Researcher: The target is a DUF6916 domain-containing protein from Clostridium, possibly just one domain of it.

Target sequence: MLGAFTNKTFSVGDIFKVSDDEENFFEIVLVKVSEGKYKMSNAKRDPFTLIFKRKKDIFINQGTYKIEQEKVGIFHIFMTPMLPLDGDQEAYYYQACFS

Starting nanobody: QVQLQESGGGLVQAGDSLRLSCTTSGSTSRISVVGWFRQAPGEEREFGASIDGLGYAKYADSVKGRFTISRDNAKNTVYLQMNSLKAEDTAVYYCAAIPQGKRWTEENFAYWGQGTQVTVSS

Predicted structure:
């Protein structure tokens, strides 16, 4: 687990290569980093959420996926499909929460 | 393994409505898009409609406005509501699905049901 990640580890525009158990690959783009308004007392890391965007050609269910990312290498994250930002009906959006 | 089972076909009159059901079972987390295709006698199978896990639908032009695809995730069931049926809608209707992580193309529908007959008499 890459528990060292923070809301500063990644930047909007960063490319994440997602793969499944069948070695199928596609890319998603980080479009938003959201952080919690309130920090939990004594927490070592402020909670944050990464929001990703992909054109509507590949839909994936919620689940844990292998990620290859240039800055940090390979890790696994749980992602969930979400409603589009700003009503953008032309894309799929996914979120990953870190706490 | 994924299984798809269609139901709800039958004989109706032109102008009638009919609702088809497709129940999915087995490893349902391995499918991302469920759709309906149809094949008239002597014709190639053609795309009708599809729906993804968030409920976004696509329709072929020939059925747009008359057919509505929907899903009930609690029942693992996808519905095709067919209104204002015409004789040209007579076909075997197949439920099909795209494996998770695959691009939406007609060629990537890899799981198929056995089909249900819809006959529209004029």

Where is the site?

Modeller: It centres on the target's loop from Lys55 to Asn61 and the neighbouring strands. Numbering is sequential along each chain, with no antibody scheme. All structures and outcomes here are computed, not measured.

Researcher: Each candidate mutates the template, the best design so far. True or false: K102R would outperform the starting template.

Modeller: False, a tie is predicted. In CDR3, Lys102 hydrogen-bonds to target Asn24, whereas arginine forms salt bridges with target Asp20 and Glu22. The exchange apparently breaks even, so lysine stays.

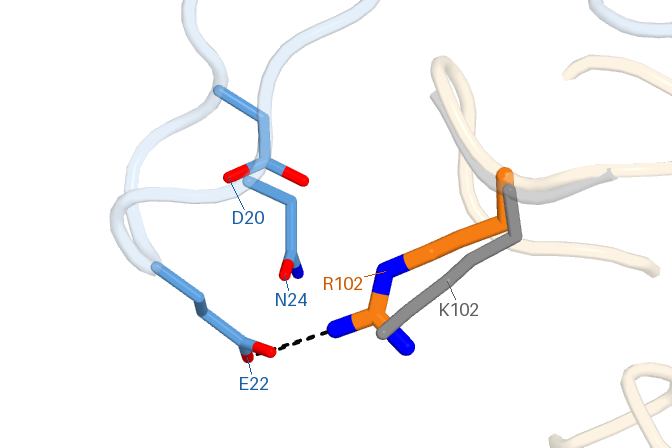
K102R near target Asp20, Glu22 and Asn24, with the old side chain gray, the new one orange and target residues blue. The close-ups each come from a single predicted structure, whose polar contacts are dashed; only those that persist from model to model count as bonds in the text.

Researcher: Could S32T, in CDR1, weaken the interaction?

Modeller: Unlikely; predicted binding stays similar. Serine and threonine both rest against target Phe59, and the extra methyl finds no new partner. Serine stays.

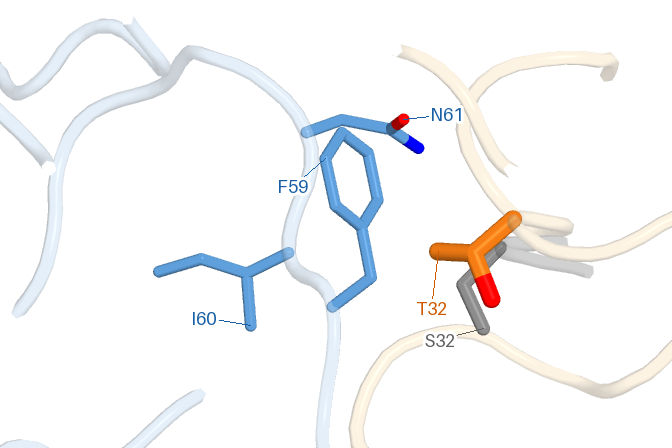
S32T with target Phe59, Ile60 and Asn61.

Researcher: What is the net effect of G53F, in CDR2?

Modeller: A large predicted loss. Gly53 only grazes target Phe59, and with phenylalanine the nanobody has no reliable placement. Perhaps the ring needs more room than there is.

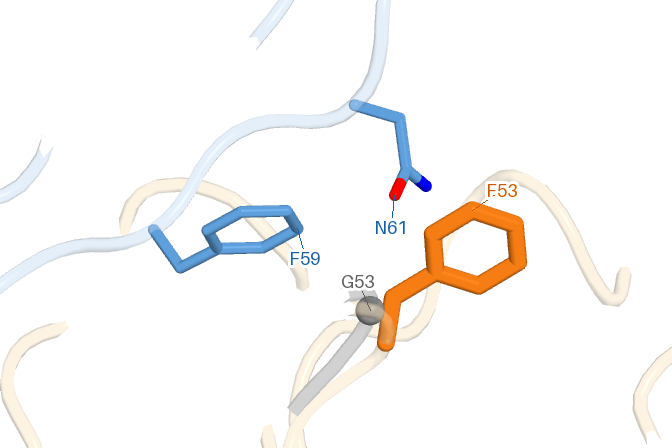
G53F with target Phe59 and Asn61.

Researcher: True or false: R103F, in CDR3, would beat the template.

Modeller: False, it is expected to underperform. Arg103 forms a salt bridge with target Asp57, despite the nearby positive charges of target Arg54 and Lys55. Phenylalanine cannot make that bridge, though its uncertain pose leaves the cause open.

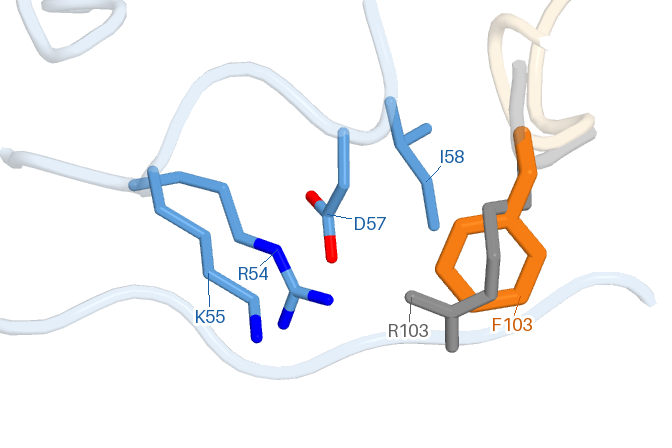
R103F with target Arg54, Lys55, Asp57 and Ile58.

Researcher: Could W104S+A110D, both in CDR3, weaken binding?

Modeller: Unlikely; it should stay similar. Serine keeps Trp104's backbone hydrogen bond to target Asp57 and adds another to that residue's backbone, so the indole seems dispensable. Position 110 has no steady contact either way. Elsewhere, Asp52 leaves target Phe59, Lys102 loses target Asn24, and Arg103 shifts its packing to target Ile58. Neither mutation is kept.

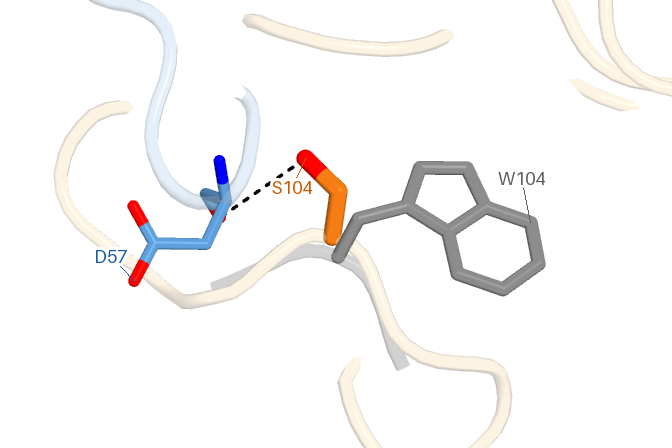
W104S with target Asp57.

Researcher: What is the net effect of R103Y?

Modeller: Essentially none is predicted, so arginine stays. Tyrosine gives up the salt bridge but avoids the like charges and lies against target Asp57 and Ile58. The bridge therefore looks replaceable. Tyrosine's hydroxyl may suit these polar surroundings better than bare phenylalanine, though no hydrogen bond confirms that.

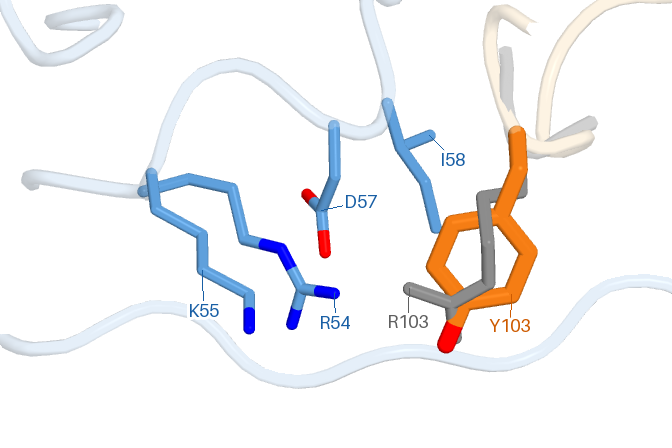
R103Y with target Arg54, Lys55, Asp57 and Ile58.

Researcher: True or false: S29K+G53K would outperform the template.

Modeller: False, weaker binding is predicted. In the template, Ser29 of CDR1 hydrogen-bonds through its backbone to target Asn61, and Gly53 sits by target Phe59. With two long, charged side chains there, no dependable pose emerges, and neither can be blamed alone.

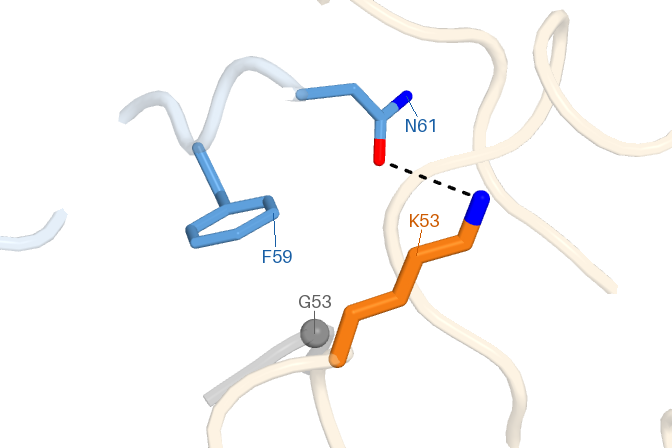
G53K with target Phe59 and Asn61.

Researcher: Could Y56V, in CDR2, weaken the interaction?

Modeller: Yes, the predictions suggest so. Tyr56 lies against target Lys56, and aromatic rings pair well with lysine's long chain. Valine is probably too short to do the same, though its pose is unresolved.

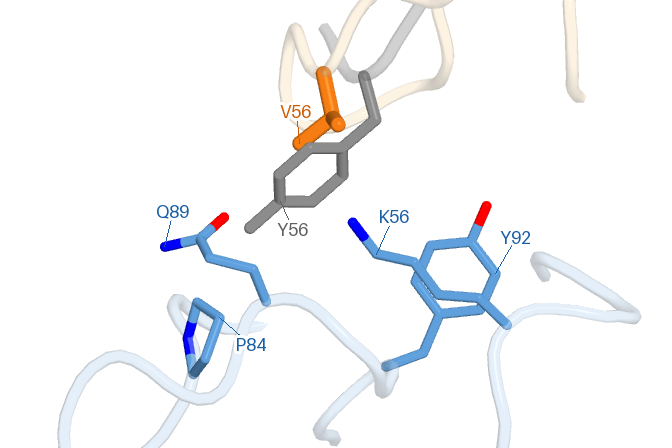
Y56V with target Lys56, Pro84, Gln89 and Tyr92.

Researcher: What is the net effect of S29L+L54M?

Modeller: A predicted gain, and this becomes the template. Leu29 keeps the backbone bond to target Asn61 and adds packing against it. In CDR2, Leu54 touches target Phe59 and Pro81, while flexible methionine reaches target Phe59, Leu83 and Tyr92. Tyr56 also meets target Tyr92, though Asp52 leaves target Phe59. Closer packing may explain the gain, but the credit belongs to the pair.

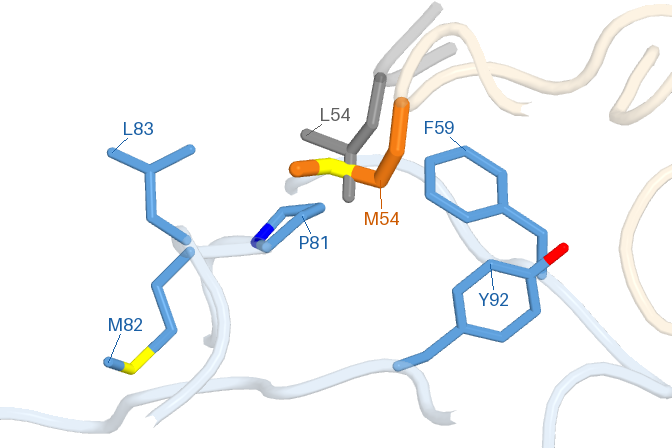
L54M with target Phe59, Pro81, Met82, Leu83 and Tyr92.

Researcher: True or false: L29S+D52N would beat this new template.

Modeller: False, it is predicted to do far worse. Ser29 scarcely reaches target Asn61, losing leucine's packing and backbone bond, and Tyr56 loses target Gln89. In CDR2, Asn52 keeps aspartate's hydrogen bond to target Tyr92 but packs against target Phe59 instead. Removing a negative charge near target Lys56 might also hurt, but the mutations cannot be separated.

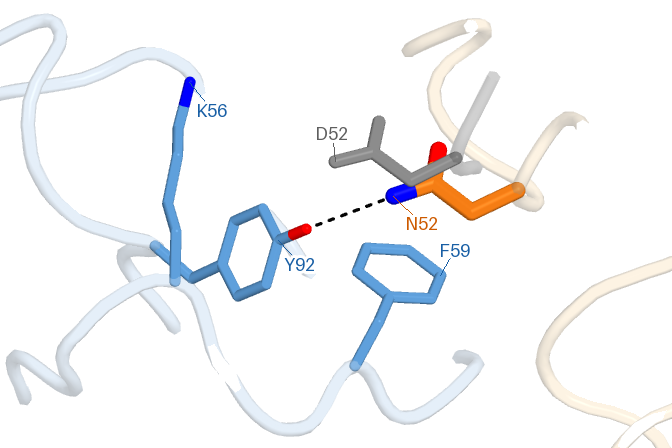
D52N with target Lys56, Phe59 and Tyr92.

Researcher: Could L29R+D52N weaken binding?

Modeller: Yes, a sharp drop is predicted. No trustworthy pose remains to show whether Leu29's contacts with target Asn61, or Asp52's with target Tyr92, have replacements. D52N is a suspect, being common to both pairs, but both also remove Leu29.

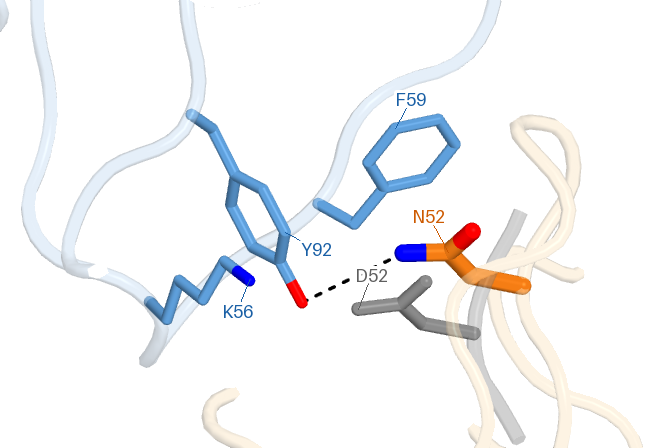
D52N with target Lys56, Phe59 and Tyr92.

Researcher: What is the net effect of D52M alone?

Modeller: A large predicted loss, without a settled pose. Methionine lacks the carboxylate that hydrogen-bonds to target Tyr92. Together with the asparagine candidates, this suggests the position wants a short, negatively charged side chain.

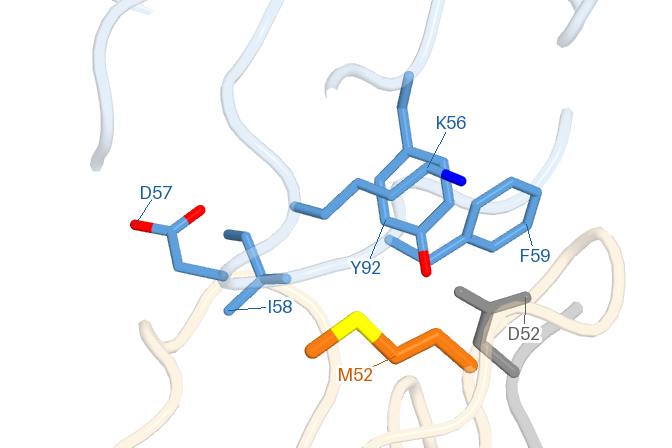
D52M with target Lys56, Asp57, Ile58, Phe59 and Tyr92.

Researcher: True or false: Y56R would outperform the template.

Modeller: False, it is expected to fall far behind. Tyr56 now rests against target Lys56, Gln89 and Tyr92. The arginine variant cannot be placed reliably, but it removes the ring and may be repelled by that lysine.

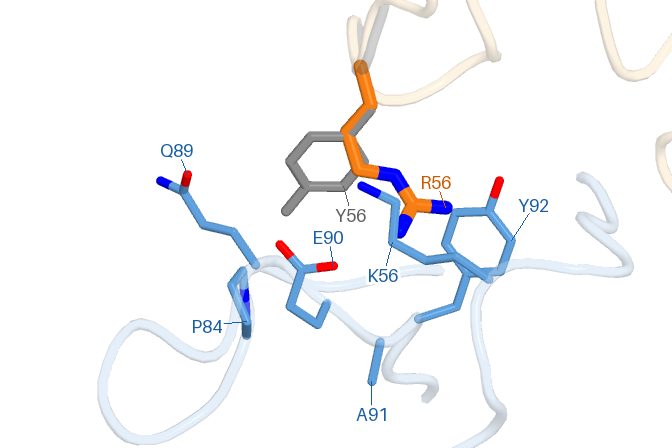
Y56R overlaid on the template's pose, with target Lys56, Pro84, Gln89, Glu90, Ala91 and Tyr92.

Researcher: Could Q100Y, in CDR3, weaken the interaction?

Modeller: Yes, severely, according to the prediction. Gln100 packs against target Ile60 and Asn61, and hydrogen-bonds to Asn61's backbone and side chain and to target Tyr65. Tyrosine yields no convincing pose, probably because it cannot copy an amide that both donates and accepts in that geometry.

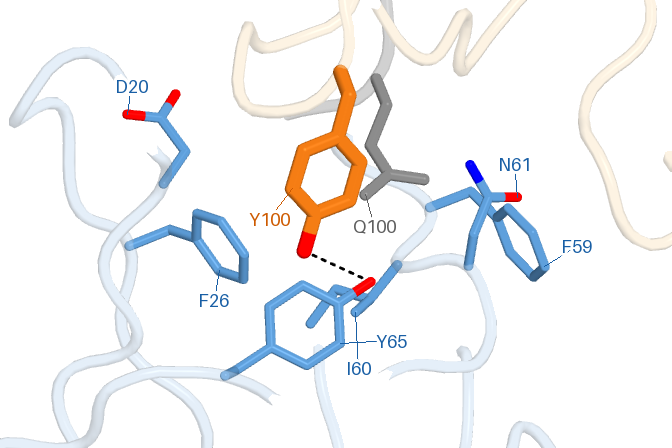
Q100Y with target Asp20, Phe26, Phe59, Ile60, Asn61 and Tyr65.

Researcher: What is the net effect of G53P?

Modeller: A predicted gain, so it joins the template. Where glycine only brushes target Phe59, proline packs against it. Gly101 gains a backbone hydrogen bond to the same residue, although Met54 loses target Leu83 and Tyr56 loses target Tyr92. Proline's compact ring plausibly fits where phenylalanine and lysine do not, and may stiffen CDR2.

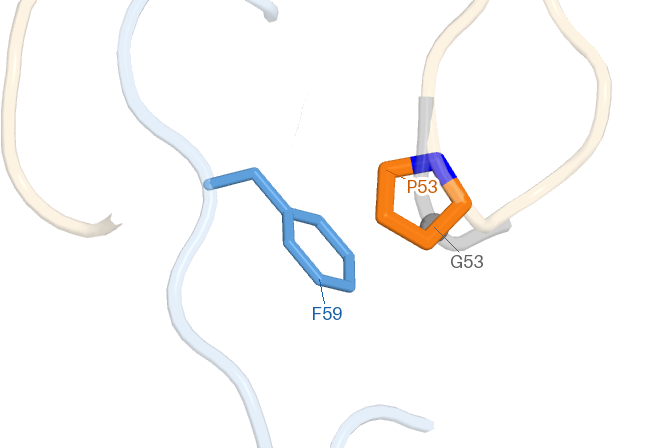
G53P with target Phe59.

Researcher: True or false: G101F, in CDR3, would beat that template.

Modeller: True, stronger binding is predicted, and it is carried forward. Glycine offers only its backbone bond to target Phe59. Phenylalanine instead nestles among target Val18, Ser19, Asp20, Asn24, Phe26, Ile60 and Tyr65. Filling this partly hydrophobic pocket seems to outweigh losing that bond, Arg30's salt bridge to target Glu22 and Lys102's packing on target Asn24.

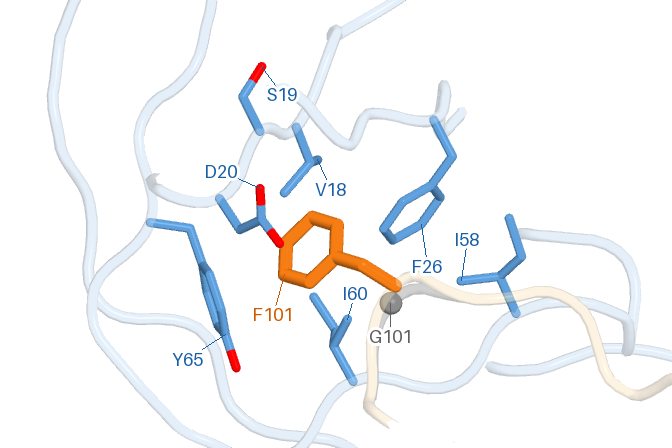
G101F with target Val18, Ser19, Asp20, Phe26, Ile58, Ile60 and Tyr65.

Researcher: Could Q100F weaken binding?

Modeller: Yes, a steep predicted loss, so glutamine stays. The ring packs against target Ile60, Asn61 and Tyr65 but makes none of glutamine's hydrogen bonds. Leu29 and Ile31 also lose their backbone bonds to target Asn61. Packing apparently cannot replace this polar network.

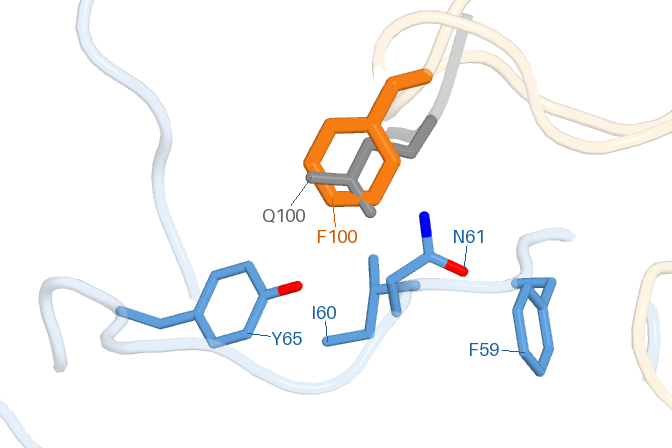
Q100F with target Phe59, Ile60, Asn61 and Tyr65.

Researcher: Which design is best overall?

Modeller: S29L+G53P+L54M+G101F, which is predicted to bind far better than the start, with a confidently modelled interface.

Final sequence: QVQLQESGGGLVQAGDSLRLSCTTSGSTLRISVVGWFRQAPGEEREFGASIDPMGYAKYADSVKGRFTISRDNAKNTVYLQMNSLKAEDTAVYYCAAIPQFKRWTEENFAYWGQGTQVTVSS

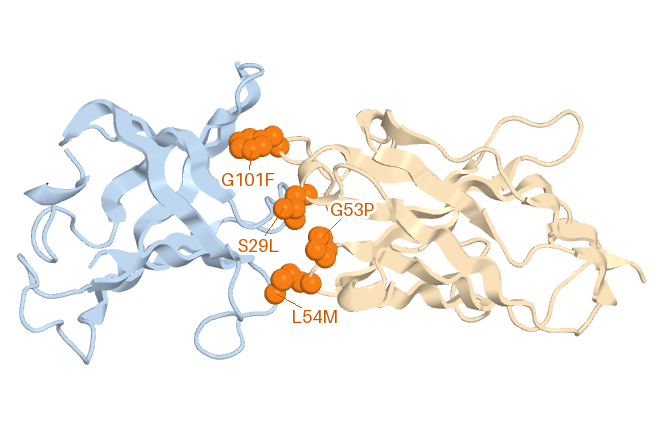
The final complex, with the target pale blue, the binder pale orange and side chains that differ from the start as orange spheres.

Researcher: So what does this target want from a binder?

Modeller: The predictions favor hydrophobic packing around a preserved polar network. Target Asn61 takes hydrogen bonds from Gln100 and the backbones of Leu29 and Ile31, while Phe101 fills the pocket by target Phe26, Ile60 and Tyr65. Target Phe59 is covered by Ser32, compact Pro53 and Met54, though Met54 and Leu29 are supported only as a pair. Asp52 supplies a carboxylate for target Tyr92, and Tyr56 a ring against target Lys56.

Positions 32 and 102 tolerate conservative swaps, 103 accepts arginine or tyrosine, and 104 seems to act through its backbone. The predictions argue against aromatics at 100, long or bulky side chains at 53, phenylalanine at 103, and giving up Asp52 or Tyr56.